# Substitutions in a minibinder against a serine hydroxymethyltransferase-like protein

The target is a serine hydroxymethyltransferase-like domain-containing protein from the Parcubacteria group, possibly just one domain of it. The site is largely helical, with adjoining loops and strands, and the 90-residue minibinder meets it with four strands, a helix and several loops.

Target sequence: MFPGLQGGPHVNQIAAVAVALKEAAEPAFKKYAQQVVKNAQALAEELSLHGWRVISGGTDTHLVLVDTWMDGRGIGGKEAGERLENEGIIVNKNAIPFDTRPPADPSGIRLGTPAETTRGAKEKDMRALALRIDKILRKRPTA

Starting binder: GLPVDISKYSIRAAPVDDENPNLILVVIFPAGNDEPDGDPLAFISVNLKKRTYSVMQFSPDISDEDLQKLAKLIMEAYEEAKGISGFREV

A model of the two together, with the target as the first chain:
């Protein structure tokens, strides 16, 4: 219970969210959350081994930010995102630190692992996913 | 805009690091999903110490508007519970 929450519709929504957050402290979900992080770390490590600049930072222990532009040696985040979505891999385009490209076509993508982890993926599967990502992002444009 | 209808969603959260309990994963599922084997709609990474968060959407079944409203409500719930302020999206 969050003391001090009272009154109008906004405060009632905060209280409802607070209850939901307290109900989420189950051991099974904690194990899931830890596996999400392990999977993100494995994905990031493998992408780095294949030459992609992976930017760790901020609060994003469960997010992987990848520079796909690589100063013009790669592709922009918009095209990278579209290619991956066409292959069933959901990502978001994302600016990288000190990005000089426009927000609509930034230099990177952001990935997370909750969906794969929900489907039972482990670190080995994340390393295989990294290989798929590498292959997709290095393909020649299909016109 | 309209307030988000929280009843459409099931919200789960846990720390992700036993040695750093300030790192929290929040995952948003469709309502009625009671275990992590359902399809997540989105997640929010939270750092309580740095007062930052990041949002990632996985499914079009949650609108961008709903997701942004939920993220703000979740940060406000943490601010009230912890007596802190100043969360920013990164």
């Amino acid at each position: 219970m969050f003391p001090g929450l009272q009154g109008g519709p906004h405060v009632n929504q905060i209280a409802a969210v607070a209850v939901a957050l307290k109900e989420a402290a189950e051991p099974a979900f904690k194990k899931y959350a830890q596996q999400v992080v392990k999977n993100a770390q494995a994905l990031a490590e493998e992408l780095s081994l294949h030459g992609w600049r992976v930017i760790s930072g901020g609060t994003d222990t469960h997010l992987v930010l990848v520079d796909t532009w690589m100063d013009g040696r790669g592709i922009g985040g918009k095209e990278a995102g579209e290619r991956l979505e066409n292959e069933g891999i959901i990502v978001n385009k994302n600016a990288i630190p000190f990005d000089t490209r426009p927000p609509a076509d930034p230099s990177g993508i952001r990935l997370g692992t909750p969906a794969e982890t929900t489907r039972g993926a482990k670190e080995k599967d994340m390393r295989a996913l990294a290989l798929r990502i590498d292959k997709i992002l290095r393909k020649r444009p299909t016109a | 805009g309209l307030p988000v209808d929280i009843s459409k969603y099931s919200i789960r959260a846990a720390p992700v690091d036993d040695e750093n309990p300030n790192l929290i994963l929040v995952v948003i599922f469709p309502a009625g999903n009671d275990e992590p084997d359902g399809d997540p709609l989105a997640f929010i990474s939270v750092n309580l110490k740095k007062r930052t968060y990041s949002v990632m959407q996985f499914s079009p079944d949650i609108s961008d508007e709903d997701l942004q409203k939920l993220a703000k409500l979740i940060m406000e719930a943490y601010e009230e519970a912890k007596g802190i302020s100043g969360f920013r999206e990164v």

None of these binders has been made or assayed, so structures and binding effects alike are computed. Each candidate is built on and compared with the template, the best design so far.

## Candidate 1: Ser45→Arg + Phe58→Leu

Ser45→Arg + Phe58→Leu leaves predicted binding unchanged. On binder strand 3, Arg45 trades serine's hydrogen bond to target His62 for a salt bridge with target Asp60. The smaller loop residue Leu58 keeps target Pro114 but loses Gly112. These changes may cancel, and the starting binder remains the template.

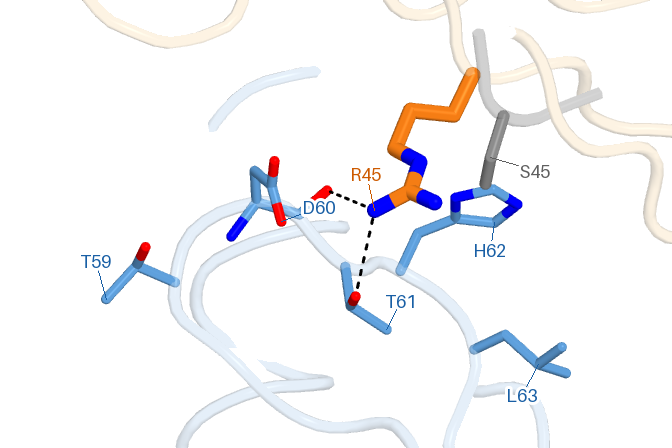
Ser45→Arg near target Asp60, Thr61 and His62, with the old side chain gray, the new one orange and target residues blue. In every panel, a dashed line is a polar contact in that particular model; the text follows the consensus of the predictions, so the two can differ.

## Candidate 2: Val4→Asn + Leu25→Tyr

Val4→Asn + Leu25→Tyr gives a predicted loss and is dropped. In the template, loop residue Val4 makes a backbone hydrogen bond to target Gln13, and Leu25 on strand 2 rests against target Ala33 and Val36. The candidate cannot be placed reliably, so crowding by the larger tyrosine is only a guess.

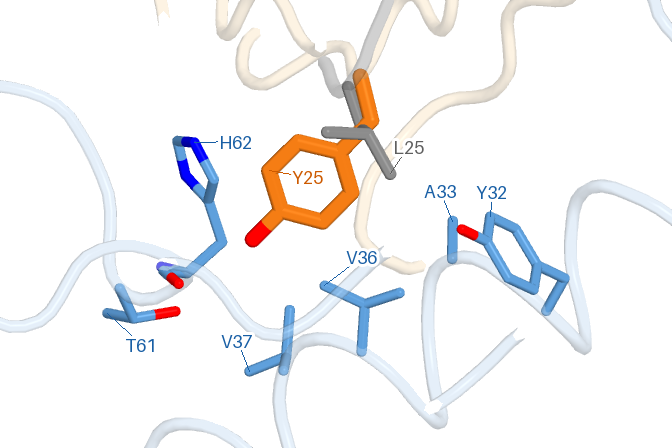
Leu25→Tyr with target Ala33, Val36 and His62.

## Candidate 3: Phe29→Ser + Ala77→Arg

With Phe29→Ser + Ala77→Arg, predicted binding holds steady, and the template stays. Serine on strand 2 gives up an aromatic contact with the target's own Phe29, while helix residue 77 still meets target Ala18. The binder's ring appears dispensable in this pairing.

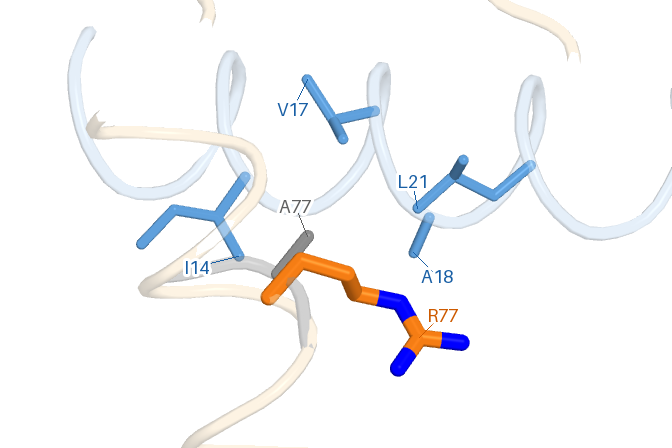
Ala77→Arg beside target Val17, Ala18 and Leu21.

## Candidate 4: Ala14→Val + Val26→Ile

Ala14→Val + Val26→Ile reduces predicted binding and is set aside. On strand 1, Val14 keeps target Phe29 but loses Lys30; on strand 2, Ile26 loses a faint contact with target Leu21. Binder Val27 and Phe29 also separate from target Phe29, suggesting that added bulk unseats the sheet.

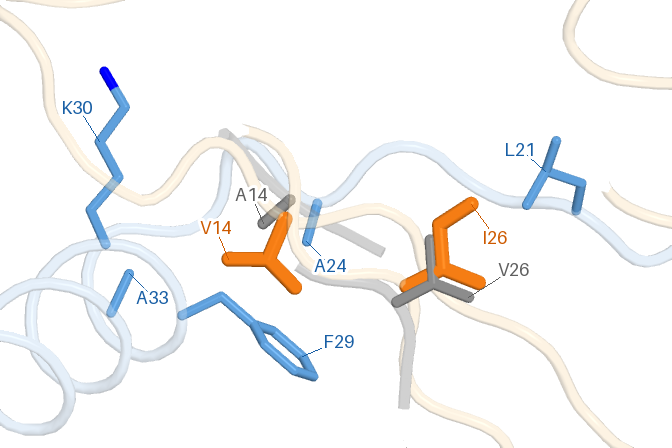
Ala14→Val + Val26→Ile with target Leu21, Phe29 and Lys30.

## Candidate 5: Val4→Ala + Glu76→Arg

Val4→Ala + Glu76→Arg is predicted to be neutral and is not kept. Binder position 4 loses its backbone hydrogen bond to target Gln13, and helix position 76 loses its bond to target His10 while staying against Ile14. New contacts from binder Leu2 and Pro3 may compensate.

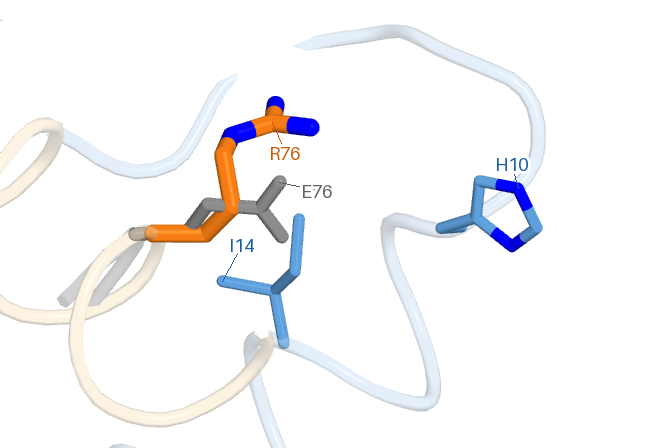
Glu76→Arg beside target His10 and Ile14.

## Candidate 6: Asp37→Thr + Met56→Glu

After Asp37→Thr + Met56→Glu, predicted binding is unchanged, as is the template. Loop position 37, previously free, grazes target Thr118. On strand 4, Glu56 retains target Leu63 but exchanges methionine's contacts with Arg110 and Leu111 for a hydrogen bond to His62, apparently an even trade.

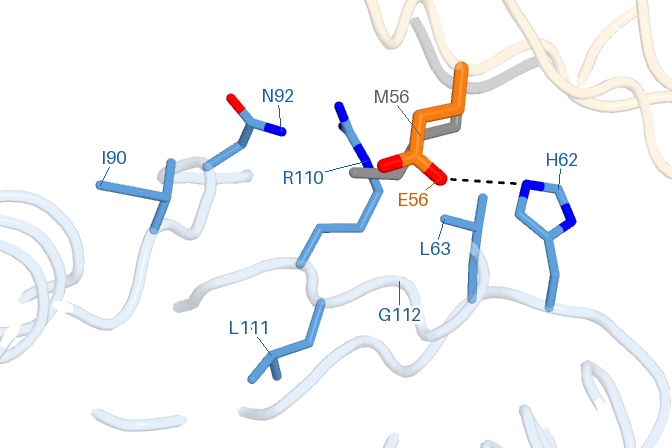
Met56→Glu among target His62, Leu63, Arg110 and Leu111.

## Candidate 7: Ala13→Asn + Phe43→Tyr

Ala13→Asn + Phe43→Tyr brings no predicted change, so the template stands. Asn13 on strand 1 settles against target Leu21, which alanine only skims. On strand 3, Tyr43 hydrogen-bonds to the backbone of target His62 and keeps the ring's contacts with Leu63, Gly112 and Pro114. The bond may merely repay the cost of stripping water from the hydroxyl.

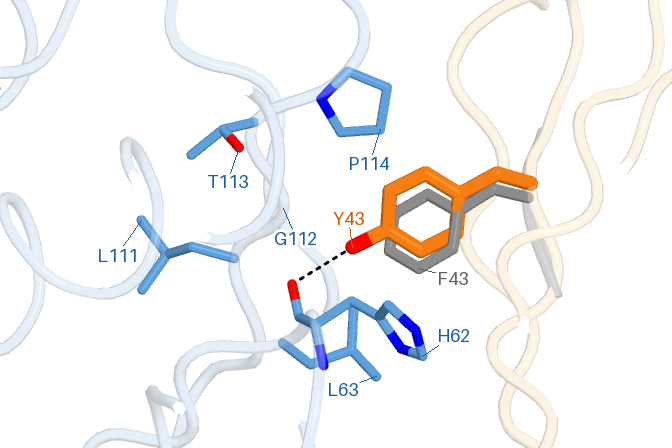
Phe43→Tyr with target His62, Leu63, Gly112 and Pro114.

## Candidate 8: Pro3→Asn + Phe43→Met

Pro3→Asn + Phe43→Met yields a predicted gain and becomes the template. Loop residue Asn3 stays peripheral, like proline, though neighboring Leu2 now reaches target His10. Met43 keeps target His62, Leu63 and Pro114 while releasing Gly112. Flexible methionine may fit this patch better than a rigid ring, or losing proline may free the binder's N-terminus; neither effect is isolated.

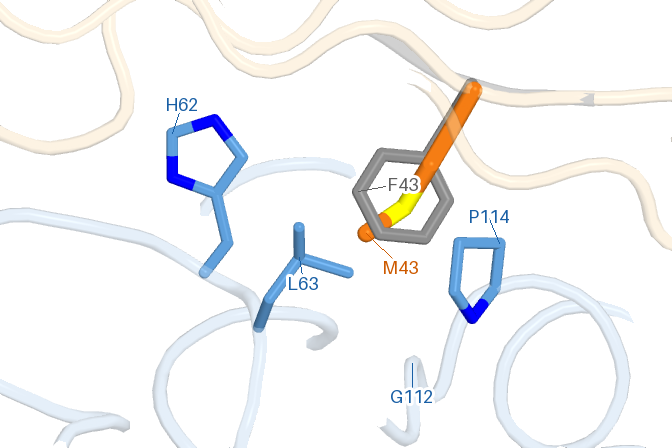
Phe43→Met among target His62, Leu63 and Pro114.

## Candidate 9: Pro15→Val + Leu25→Ser

For Pro15→Val + Leu25→Ser, the predicted loss is large, and the pair is discarded. Position 15 on strand 1 shifts a glancing contact from target Ala33 to Lys30. Leu25 sits firmly against target Ala33, Val36 and His62, whereas serine hardly reaches the surface, and binder Met43 loses target Leu63. A small polar residue probably leaves a hydrophobic space unfilled.

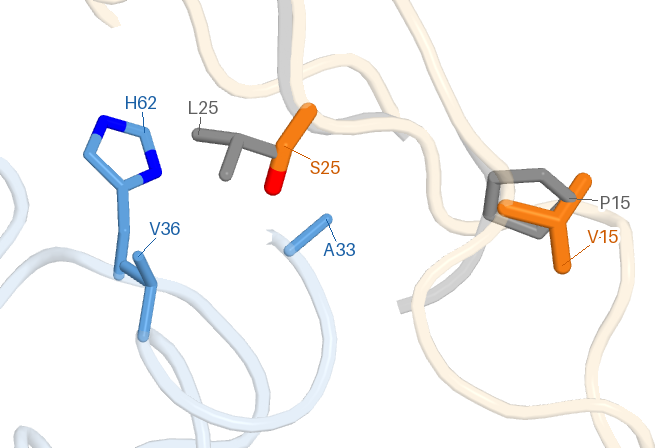
Pro15→Val + Leu25→Ser with target Ala33, Val36 and His62.

## Candidate 10: Asp34→Gln + Glu76→Asp

Asp34→Gln + Glu76→Asp keeps predicted binding level and is not adopted. Loop position 34 makes no lasting target contact in either form. Although shorter, Asp76 preserves both the hydrogen bond to target His10 and the contact with Ile14.

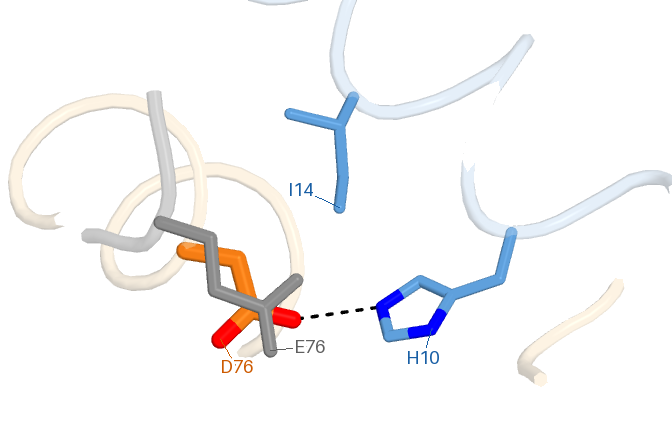
Glu76→Asp next to target His10 and Ile14.

## Candidate 11: Asn3→Thr + Pro15→Ala

With Asn3→Thr + Pro15→Ala, predicted binding is unchanged and the template holds. Thr3 only brushes target Gln13, as Ala15 does target Lys30. The residues they replace are similarly marginal, which likely explains the tolerance.

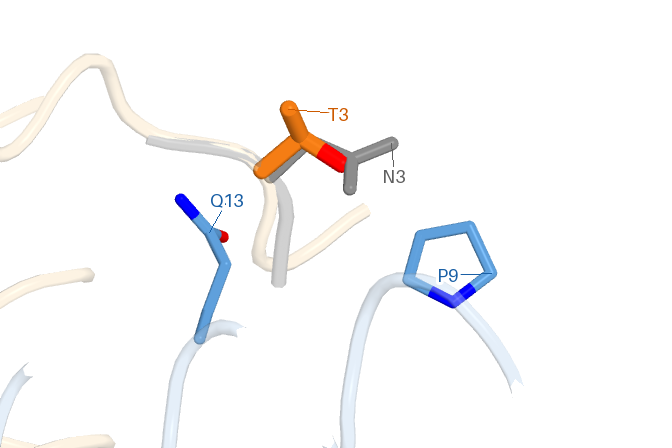
Asn3→Thr near target Pro9 and Gln13.

## Candidate 12: Pro40→Lys + Met43→Ala

Pro40→Lys + Met43→Ala produces a predicted loss and is rejected. Loop residue Pro40 covers target Pro114, Ala115 and Thr118; lysine instead lies against Tyr32 and hydrogen-bonds to Thr118. Ala43 scarcely reaches the patch that methionine fills. Thinner nonpolar coverage around target Pro114, from either substitution, is a plausible cause.

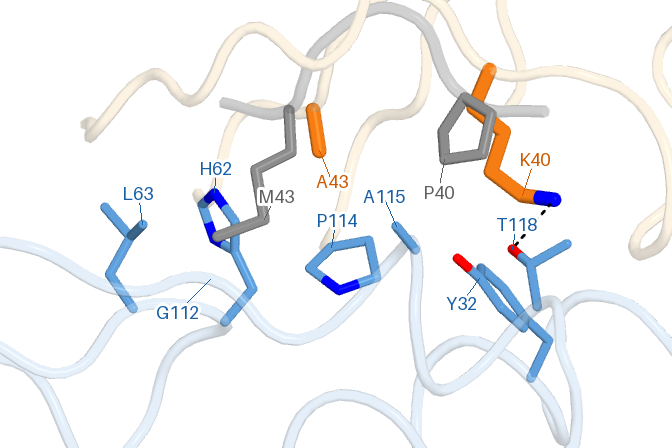
Pro40→Lys + Met43→Ala with target Tyr32, His62, Pro114 and Thr118.

## Candidate 13: Ile6→Val + Ala81→Glu

Ile6→Val + Ala81→Glu makes no predicted difference and is not carried forward. The shorter loop residue Val6 loses target Gln13 but keeps the hydrophobic contact with Val17. Helix position 81, previously out of contact, approaches target Lys22 without forming a salt bridge.

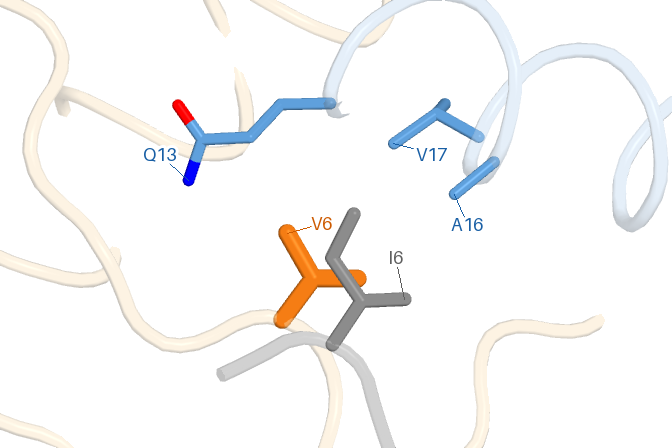
Ile6→Val beside target Gln13, Ala16 and Val17.

## Candidate 14: Pro15→Val + Val16→Thr

With Pro15→Val + Val16→Thr, predicted binding is improved, making this the new template. Val15 only grazes target Lys30. Loop residue Thr16 keeps valine's contacts with target Val37 and His62, adds Ala33, and hydrogen-bonds to His62. A hydroxyl on a valine-sized side chain is the likelier source of the gain, though Val15 may contribute.

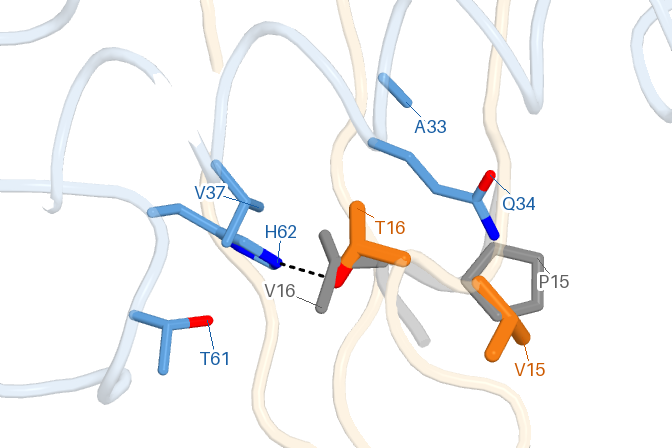
Pro15→Val + Val16→Thr with target Ala33, Val37 and His62.

## Candidate 15: Leu23→Lys + Ile74→Val

Leu23→Lys + Ile74→Val lowers predicted binding, so the template stays. On strand 2, Lys23 turns a faint contact with target Asp60 into a salt bridge. However, helix residue Val74 loosens isoleucine's hold on target Val17, which binder Ile6 also loses. The charge pair seems not to offset the weakened hydrophobic cluster.

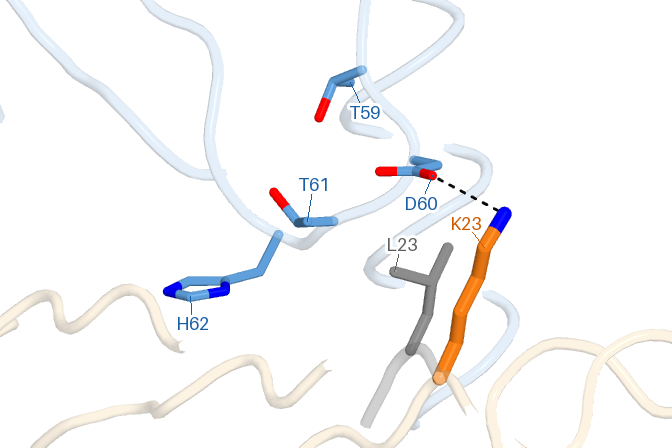
Leu23→Lys near target Asp60, Thr61 and His62.

## Candidate 16: Thr16→Phe + Ile24→Val

Thr16→Phe + Ile24→Val results in a predicted loss and is dropped. Phe16 retains threonine's neighbors and adds target Gln34, including a backbone hydrogen bond, but forfeits the bond to target His62. Position 24 on strand 2 remains marginal. The missing hydroxyl or the ring's bulk may outweigh the broader contact.

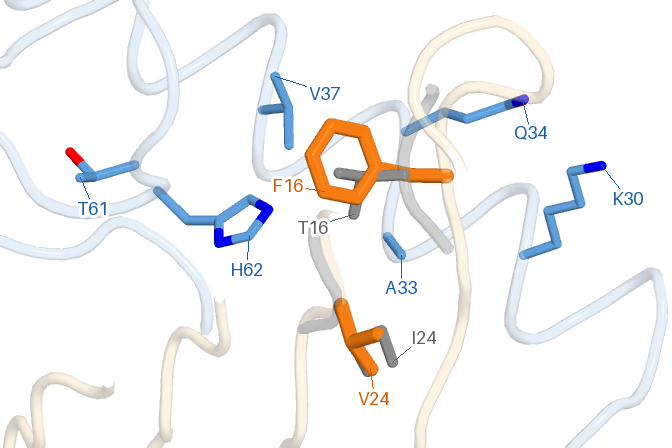
Thr16→Phe + Ile24→Val with target Ala33, Gln34, Val37 and His62.

## The resulting design

Candidate 14 is the best overall, carrying Pro3→Asn + Pro15→Val + Val16→Thr + Phe43→Met. Its predicted gain over the start is large, and its interface is modelled with confidence.

Final binder: GLNVDISKYSIRAAVTDDENPNLILVVIFPAGNDEPDGDPLAMISVNLKKRTYSVMQFSPDISDEDLQKLAKLIMEAYEEAKGISGFREV

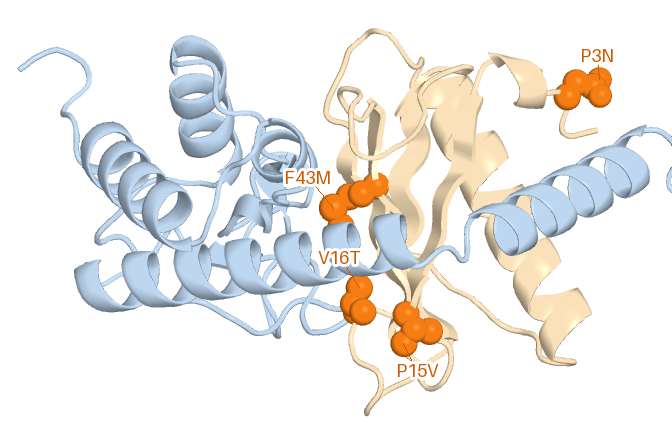
The whole final complex, with the target pale blue, the binder pale orange and side chains that differ from the start as orange spheres.

## What this target wants from a binder

The predictions favor closely fitting side chains around target His62: a small hydrogen-bonding threonine at binder position 16, an aliphatic leucine at 25 and a flexible, nonpolar methionine at 43. In the best design, binder Ala14 lies close to target Phe29, binder Pro40 covers target Pro114, and binder Ile6 and Ile74 meet target Val17. Because substitutions come in pairs, these individual preferences are inferences.

Peripheral binder positions such as 3, 34 and 81 tolerate change. The predictions disfavor designs with serine or tyrosine at 25, alanine at 43, phenylalanine at 16, extra bulk at 14 and 26, or a shorter side chain at 74. New salt bridges to target Asp60 bring no predicted gain in the pairs tried. The favored pattern is to preserve the hydrophobic fit and add polar contacts where they leave it intact.